The target is a bacterial phage tail collar domain, a fold known from bacteriophage tail fibers.

Target sequence: MMAPGMDNPFFMRPGFGELPVGSVTAFAGTLGAPDTAGAATTVTPQDYTTNPLEAWGWMFCNGRSLSIYDYPELFAALGYVYGGSGDQFQIPDYRGYFLRGIGTGTNNDPDIGMRQVPPGGQGQSSGVGSTQTFAVETHEHTYNSAPAPATSSSPATAAGAPSSTPTLTTGGPVPGQGQSSPVLVSQYETRPLNVYVNHIIKFTYGLKQFVQ

Starting minibinder: GDEDDEETDERLDRLRRRLKRMDGRDDEEDDRTFRALRELLRIYPPAQRRIILRNMAAFLSANSKDPDVFRRFLRALARRLRRLRRRLRRRRQ

Folding the sequences together gives this model.
Amino acid sequence: MMAPGMDNPFFMRPGFGELPVGSVTAFAGTLGAPDTAGAATTVTPQDYTTNPLEAWGWMFCNGRSLSIYDYPELFAALGYVYGGSGDQFQIPDYRGYFLRGIGTGTNNDPDIGMRQVPPGGQGQSSGVGSTQTFAVETHEHTYNSAPAPATSSSPATAAGAPSSTPTLTTGGPVPGQGQSSPVLVSQYETRPLNVYVNHIIKFTYGLKQFVQ
Amino acid sequence: GDEDDEETDERLDRLRRRLKRMDGRDDEEDDRTFRALRELLRIYPPAQRRIILRNMAAFLSANSKDPDVFRRFLRALARRLRRLRRRLRRRRQ
Repeated sequence: MMAPGMDNPFFMRPGFGELPVGSVTAFAGTLGAPDTAGAATTVTPQDYTTNPLEAWGWMFCNGRSLSIYDYPELFAALGYVYGGSGDQFQIPDYRGYFLRGIGTGTNNDPDIGMRQVPPGGQGQSSGVGSTQTFAVETHEHTYNSAPAPATSSSPATAAGAPSSTPTLTTGGPVPGQGQSSPVLVSQYETRPLNVYVNHIIKFTYGLKQFVQ
Repeated sequence: GDEDDEETDERLDRLRRRLKRMDGRDDEEDDRTFRALRELLRIYPPAQRRIILRNMAAFLSANSKDPDVFRRFLRALARRLRRLRRRLRRRRQ
């Protein structure tokens, strides 16, 4: 006789279609208390630690500290890479990050030597979990400047004509004109068009059962 | 194959010896847990076993003053892996 859920392919097929513990994916839904209750009120912080995803073996990547005893499968996969000590460890905090495949052994991350260890963690500076801050590729724009005026033949000095090109600074970037989709100027980052999702991590191969 | 299984067994034996050196204990419960983990870690491919064993070693080092926390972790991990192995075996039937 089969228990409830044993003939359900989502509960009884570990390995087929099941992701490894430590896998991270995007979840497009909101997190926290059920949407009907939390979303009907004003701006209040959501408690991501109690959302229904955890009943399905997934949790939000918010840097949370976890007991190694309660989450031994996840600790076996992550160790202390993202932080923690003793009997506690941290999951990654991916809020606001774009995730990038590890570039070690390739030329696909030219600034790999500038990467930082995971904040508060015990990972490697070029390993999984390492971070890389904002950058823009170097560039320059040529322009024609007026040559300095010839020196005055007057015994007085040429008051308006220094012997070198003045130090000039172009203005900052401006929004493009005539674009079908305007590109904004940001004071703080260079970014593509983007959309928020929630990064979630699989912490167990099986749904919890009560004491057997 | 066989070389990978021997590597896993040797690394588990090293952890067991480290644990014994910390508090002088190596009882029947420890023996059962390490024997179980030899079998249960075979659920993973060899590269993943090496990562898990490295994380185990790090945990043992982080808790050298209280080795019983490491024993509790090993038992918790073994319970979860037994559950996974049972689910995998039922899938094959």

The site combined a helical patch on the target (Pro72, Glu73 and Phe75 to Leu78) with loops bearing Phe16, Ile68, Tyr69, Gly79, Tyr80, Gly86, Asp87 and Thr204 to Leu207. The binder faced it with its third and fourth helices and served as the first working design. All structures and binding effects here came from computation, not measurement.

## Design 1: Phe73Arg

For the binder carrying Phe73Arg, predicted association was strongly disfavored relative to the working design. Phe73, on helix 4, had packed against the target's Ile68, Pro72 and Phe75. The variant had no reliable pose, probably because this nonpolar patch could not compensate for burying a charge.

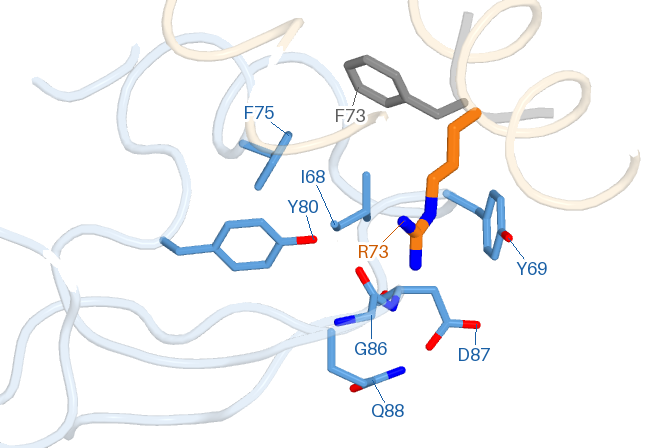
Phe73Arg overlaid on the earlier pose, with the old side chain gray, the new one orange and target residues, including Ile68 and Phe75, blue. These views use one predicted model apiece and draw its polar contacts as dashes; the description keeps to bonds found in a majority of the models.

## Design 2: Met22Leu, Val69Ile, Leu84Phe

Modelled engagement by the Met22Leu, Val69Ile, Leu84Phe variant intensified, making it the working design. Position 22 made no lasting contact, and Ile69 only grazed the target's Tyr69, where valine had packed. Phe84 kept target Tyr205 and traded Pro14 for Glu18. The binder's Asn55 and Asn63 gained hydrogen bonds to the target's Ala77 backbone and Tyr80, respectively. No single edit could be credited.

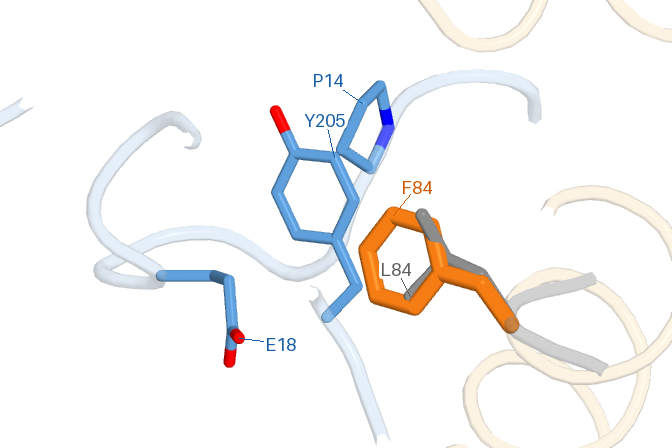
Leu84Phe near target Pro14, Glu18 and Tyr205, with the old binder overlaid on the new pose.

## Design 3: Arg72Lys, Leu77Met

With Arg72Lys and Leu77Met, predicted binding deteriorated sharply. On helix 4, Arg72 had rested against target Tyr69, and Leu77 against Pro72, Glu73 and Ala76. No dependable pose emerged. Lysine lacks arginine's flat guanidinium group and methionine is floppier than leucine, so either might have loosened the fit.

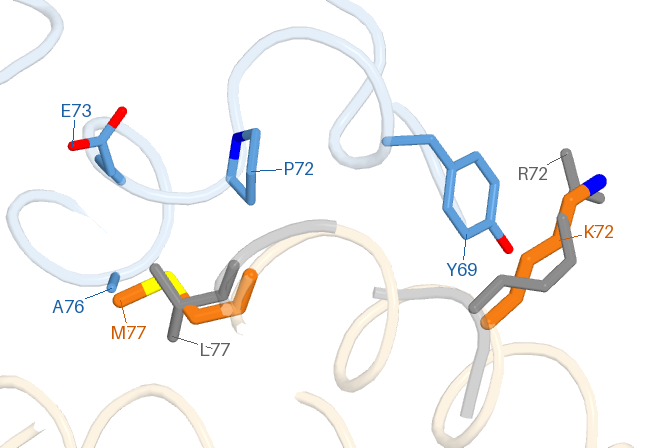
Arg72Lys and Leu77Met beside target Tyr69, Pro72, Glu73 and Ala76.

## Design 4: Arg80Tyr

For the Arg80Tyr binder, computed association was heavily disfavored. Arg80, on helix 4, had formed a salt bridge with target Glu73, hydrogen-bonded to the Asp70 backbone and packed on Pro72. Neutral tyrosine cannot supply that charge pairing, which may explain why the variant could not be placed confidently.

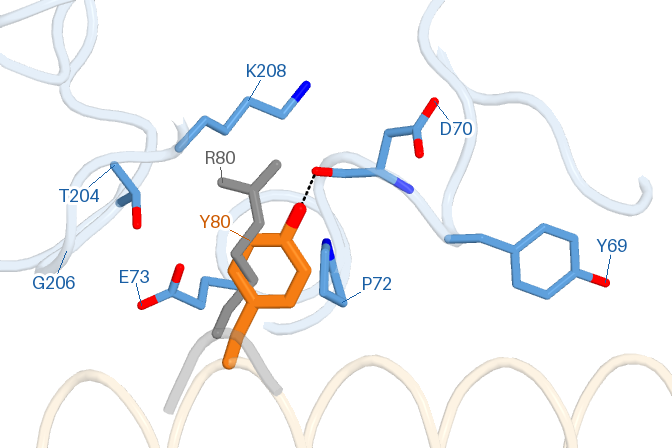
Arg80Tyr near target Asp70, Pro72 and Glu73.

## Design 5: Pro46Ala

Predicted engagement by the Pro46Ala variant persisted essentially unchanged, and the edit was not kept. Neither residue at this helix 3 position touched the target consistently, and proline's rigidity seemed dispensable.

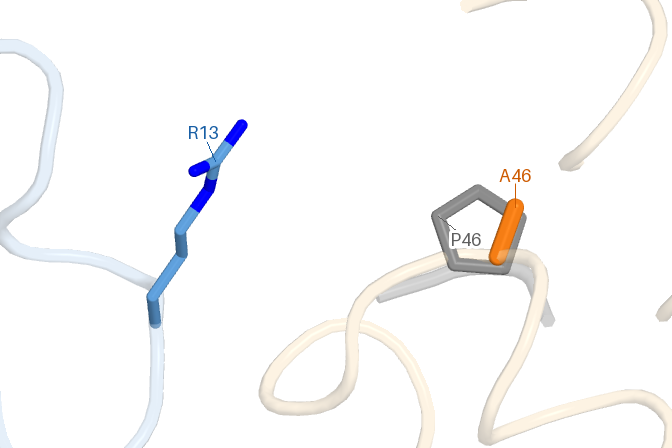
Pro46Ala near target Arg13.

## Design 6: Phe84Val, Arg87Leu

With Phe84Val and Arg87Leu, predicted binding improved, and both joined the working design. Val84 kept target Tyr205 but let go of Glu18. Position 87 exchanged a hydrogen bond to the Tyr205 backbone for packing on target Val211. The binder's Arg80 gained a hydrogen bond to the target's Gly206 backbone. Smaller side chains may have let this end of helix 4 settle better.

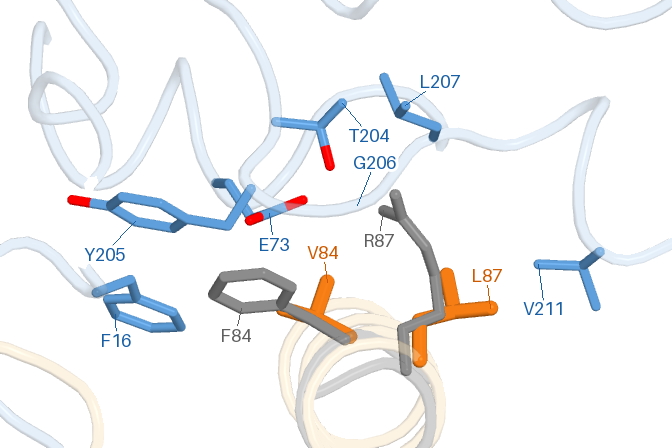
Phe84Val and Arg87Leu near target Tyr205 and Val211, with the old binder overlaid on the new pose.

## Design 7: Tyr44Ile, Asn55His, Phe73Trp

For the binder carrying Tyr44Ile, Asn55His and Phe73Trp, predicted association was disfavored. Ile44, in a loop, still touched target Tyr205. His55 kept its hydrogen bonds to the target's Ala76 and Ala77 backbone and added packing, while Trp73 reached target Tyr69 and hydrogen-bonded to the Pro72 backbone. The binder's Arg80, however, lost its bond to Gly206. Extra contacts did not guarantee a better fit.

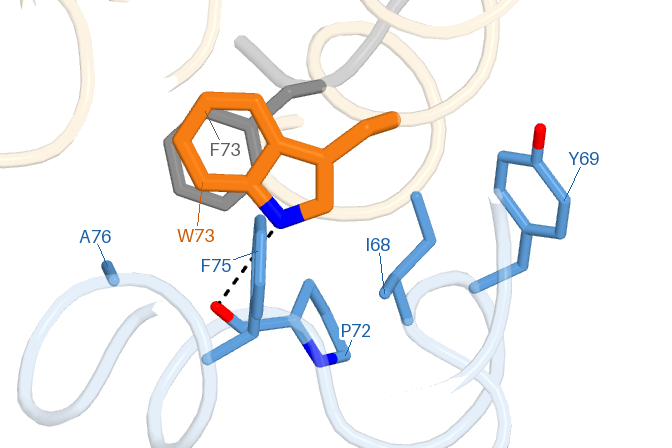
Phe73Trp among target Ile68, Tyr69, Pro72, Phe75 and Ala76.

## Design 8: Ala62Arg, Leu87Arg

Modelled engagement by the Ala62Arg, Leu87Arg variant waned greatly, and the pose shifted. Arg62, on helix 3, only brushed target Tyr80, as alanine had. Arg87 left target Val211 to pack on Leu207 and hydrogen-bond to its backbone. These contacts did not reveal which edit was responsible.

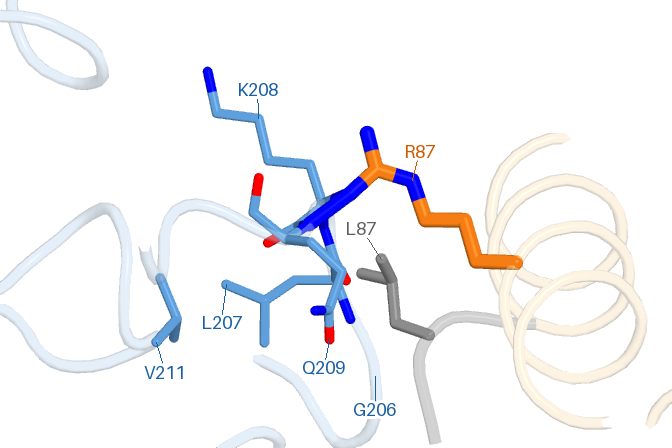
Leu87Arg near target Leu207 and Val211.

## Design 9: Tyr44Phe

With Tyr44Phe, predicted binding deteriorated steeply. Both rings packed against target Tyr205. Only a hydroxyl had been removed, and the contacts did not explain the loss.

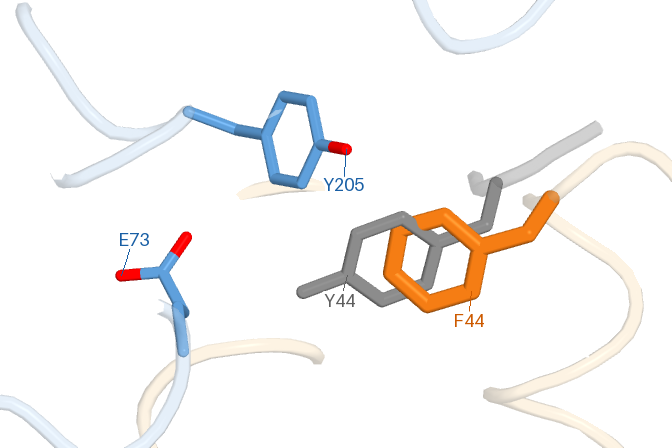
Tyr44Phe near target Glu73 and Tyr205.

## Design 10: Arg42Asn, Ile43Leu, Leu81Ala

For the binder carrying Arg42Asn, Ile43Leu and Leu81Ala, computed association was strongly disfavored, with no trustworthy pose. On helix 2, Arg42 had made no regular contact and Ile43 had packed on target Met12. Leu81 had merely skimmed target Glu73. With so little direct contact at stake, the binder's own packing may have suffered.

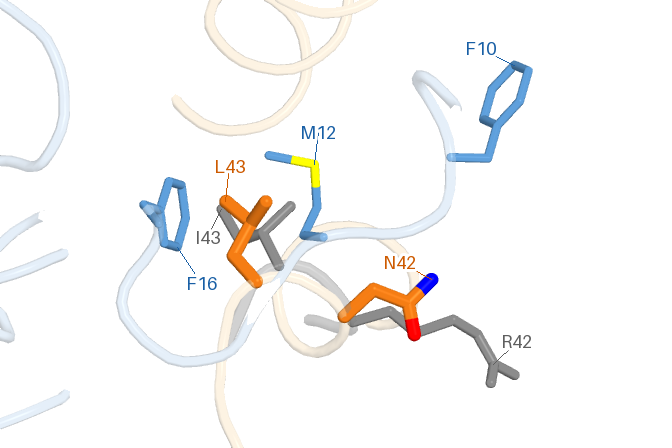
Arg42Asn and Ile43Leu overlaid on the earlier pose, near target Phe10, Met12 and Phe16.

## Design 11: Tyr44Arg, Gln48Leu

Predicted engagement by the Tyr44Arg, Gln48Leu variant waned drastically, leaving its placement uncertain. Tyr44 had packed on target Tyr205, and Gln48, on helix 3, had hydrogen-bonded to it. Replacing the ring with a charge and the amide with a hydrocarbon plausibly disturbed both interactions.

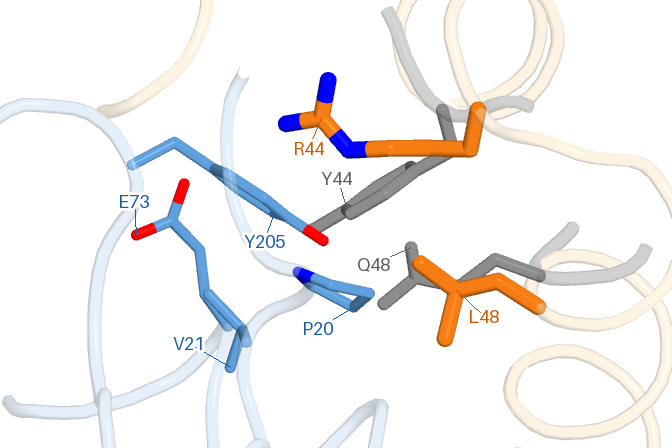
Tyr44Arg and Gln48Leu near target Val21 and Tyr205.

## Design 12: Val84Phe

With Val84Phe, predicted binding deteriorated severely. The ring still met target Tyr205, but the pose moved. The binder's Arg80 switched its backbone hydrogen bond from target Gly206 to Asp70, and its Arg72 lost a hydrogen bond to target Tyr69. Although Phe84 had belonged to an earlier improvement, valine seemed to fit better in this setting.

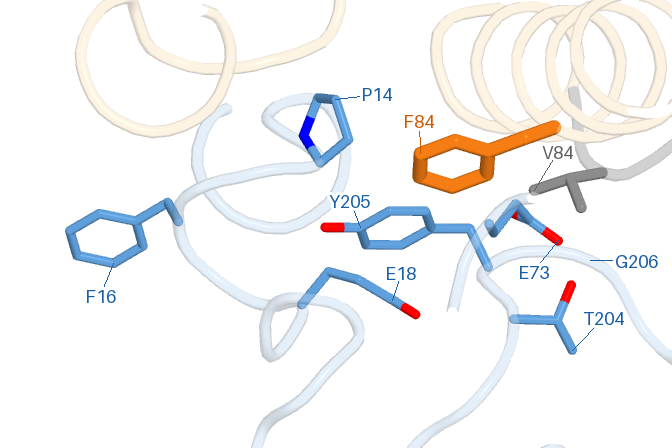
Val84Phe near target Phe16, Tyr205 and Gly206.

## Design 13: Ile43Trp, Ile69Phe

For the binder carrying Ile43Trp and Ile69Phe, predicted association was heavily disfavored, and no convincing pose was found. Ile43 had lain against target Met12, and Ile69 against target Gly86. Either bulky ring may have crowded a space suited to a branched aliphatic side chain.

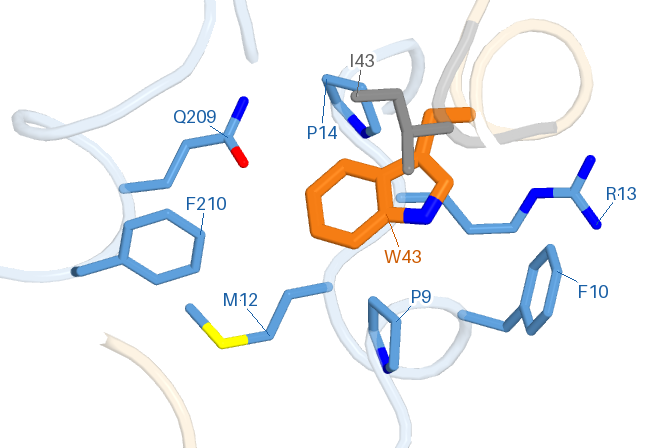
Ile43Trp near target Phe10, Met12 and Pro14.

## Design 14: Phe59Leu

Modelled engagement by the Phe59Leu variant intensified greatly, and it became the working design. Leu59, on helix 3, retained packing against the target's Ile68, Phe75 and Tyr80. The binder's Asn63 and Ile69 gained packing on target Gly86 and Asp87, respectively, although Arg72 lost its hydrogen bond to target Tyr69. Leucine probably filled the hydrophobic patch while letting its neighbors approach that loop.

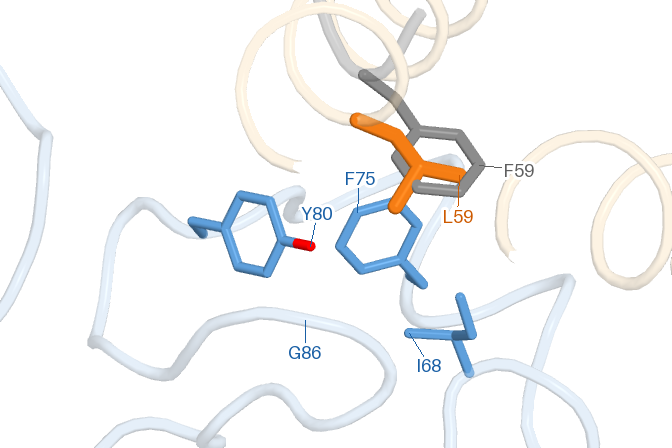
Phe59Leu against target Ile68, Phe75 and Tyr80.

## Design 15: Leu87Arg

With Leu87Arg alone, predicted binding held steady, and leucine stayed. Leu87 had packed on target Gly206, whereas arginine only grazed Tyr205 to Leu207, and the binder's Leu88 lost target Phe16. This tolerance cast suspicion on Ala62Arg in design 8, though the backgrounds differed.

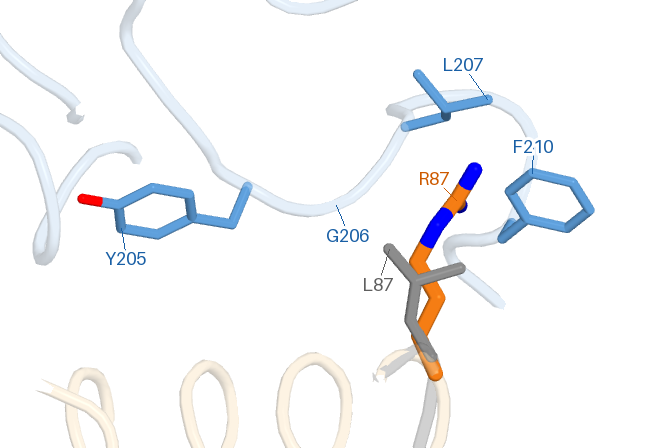
Leu87Arg near target Tyr205, Gly206 and Leu207, with the old binder overlaid on the new pose.

## Design 16: Ile69Val, Ala76Tyr, Leu87Ala

For the binder carrying Ile69Val, Ala76Tyr and Leu87Ala, computed association was disfavored. Val69 kept target Asp87 but lost Gly86, Tyr76 met target Tyr69 as alanine had, and Ala87 made no lasting contact. The binder's Leu88 lost target Phe16. A new salt bridge from binder Arg91 to target Glu18 apparently could not offset the thinner packing.

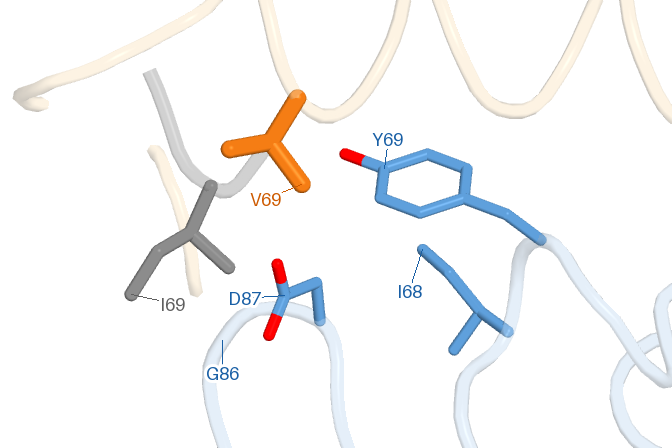
Ile69Val near target Gly86 and Asp87.

## What the target wanted

Design 14 was best overall, with a confidently modelled interface and far better predicted binding than the start. It carried Met22Leu, Phe59Leu, Val69Ile, Leu84Val and Arg87Leu.

Final sequence: GDEDDEETDERLDRLRRRLKRLDGRDDEEDDRTFRALRELLRIYPPAQRRIILRNMAALLSANSKDPDIFRRFLRALARRLRRVRRLLRRRRQ

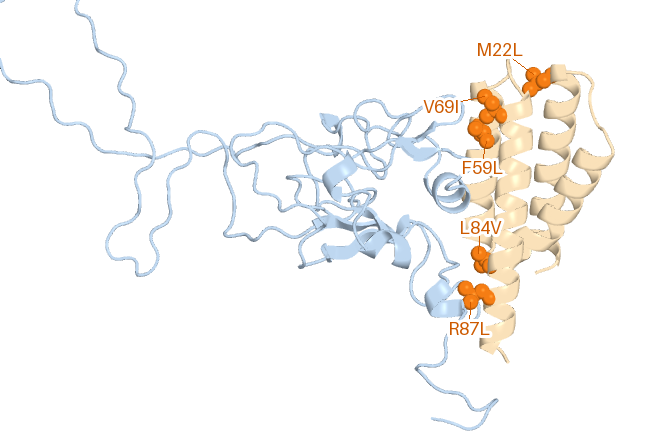
The final complex, with the target pale blue, the binder pale orange and side chains differing from the start as orange spheres.

The predictions favored a hydrophobic center, with binder Leu59 and Phe73 sharing the target's Ile68 and Phe75, and Leu77 on its Pro72. Around this, they favored Arg80 paired with target Glu73, Asn55 and Asn63 hydrogen-bonding to the target backbone, and Arg72 against target Tyr69. At the edges, Tyr44 and compact Val84 covered the target's Phe16 and Tyr205, while Ile69 lay on its Gly86 and Asp87. Position 46 tolerated alanine, and position 87 arginine.

The clearest things to avoid were a charge at binder position 73, tyrosine replacing Arg80, and phenylalanine at 44, 59 or 84. Bulkier residues at 43, 62 and 69 were also suspect, though tested only alongside other edits.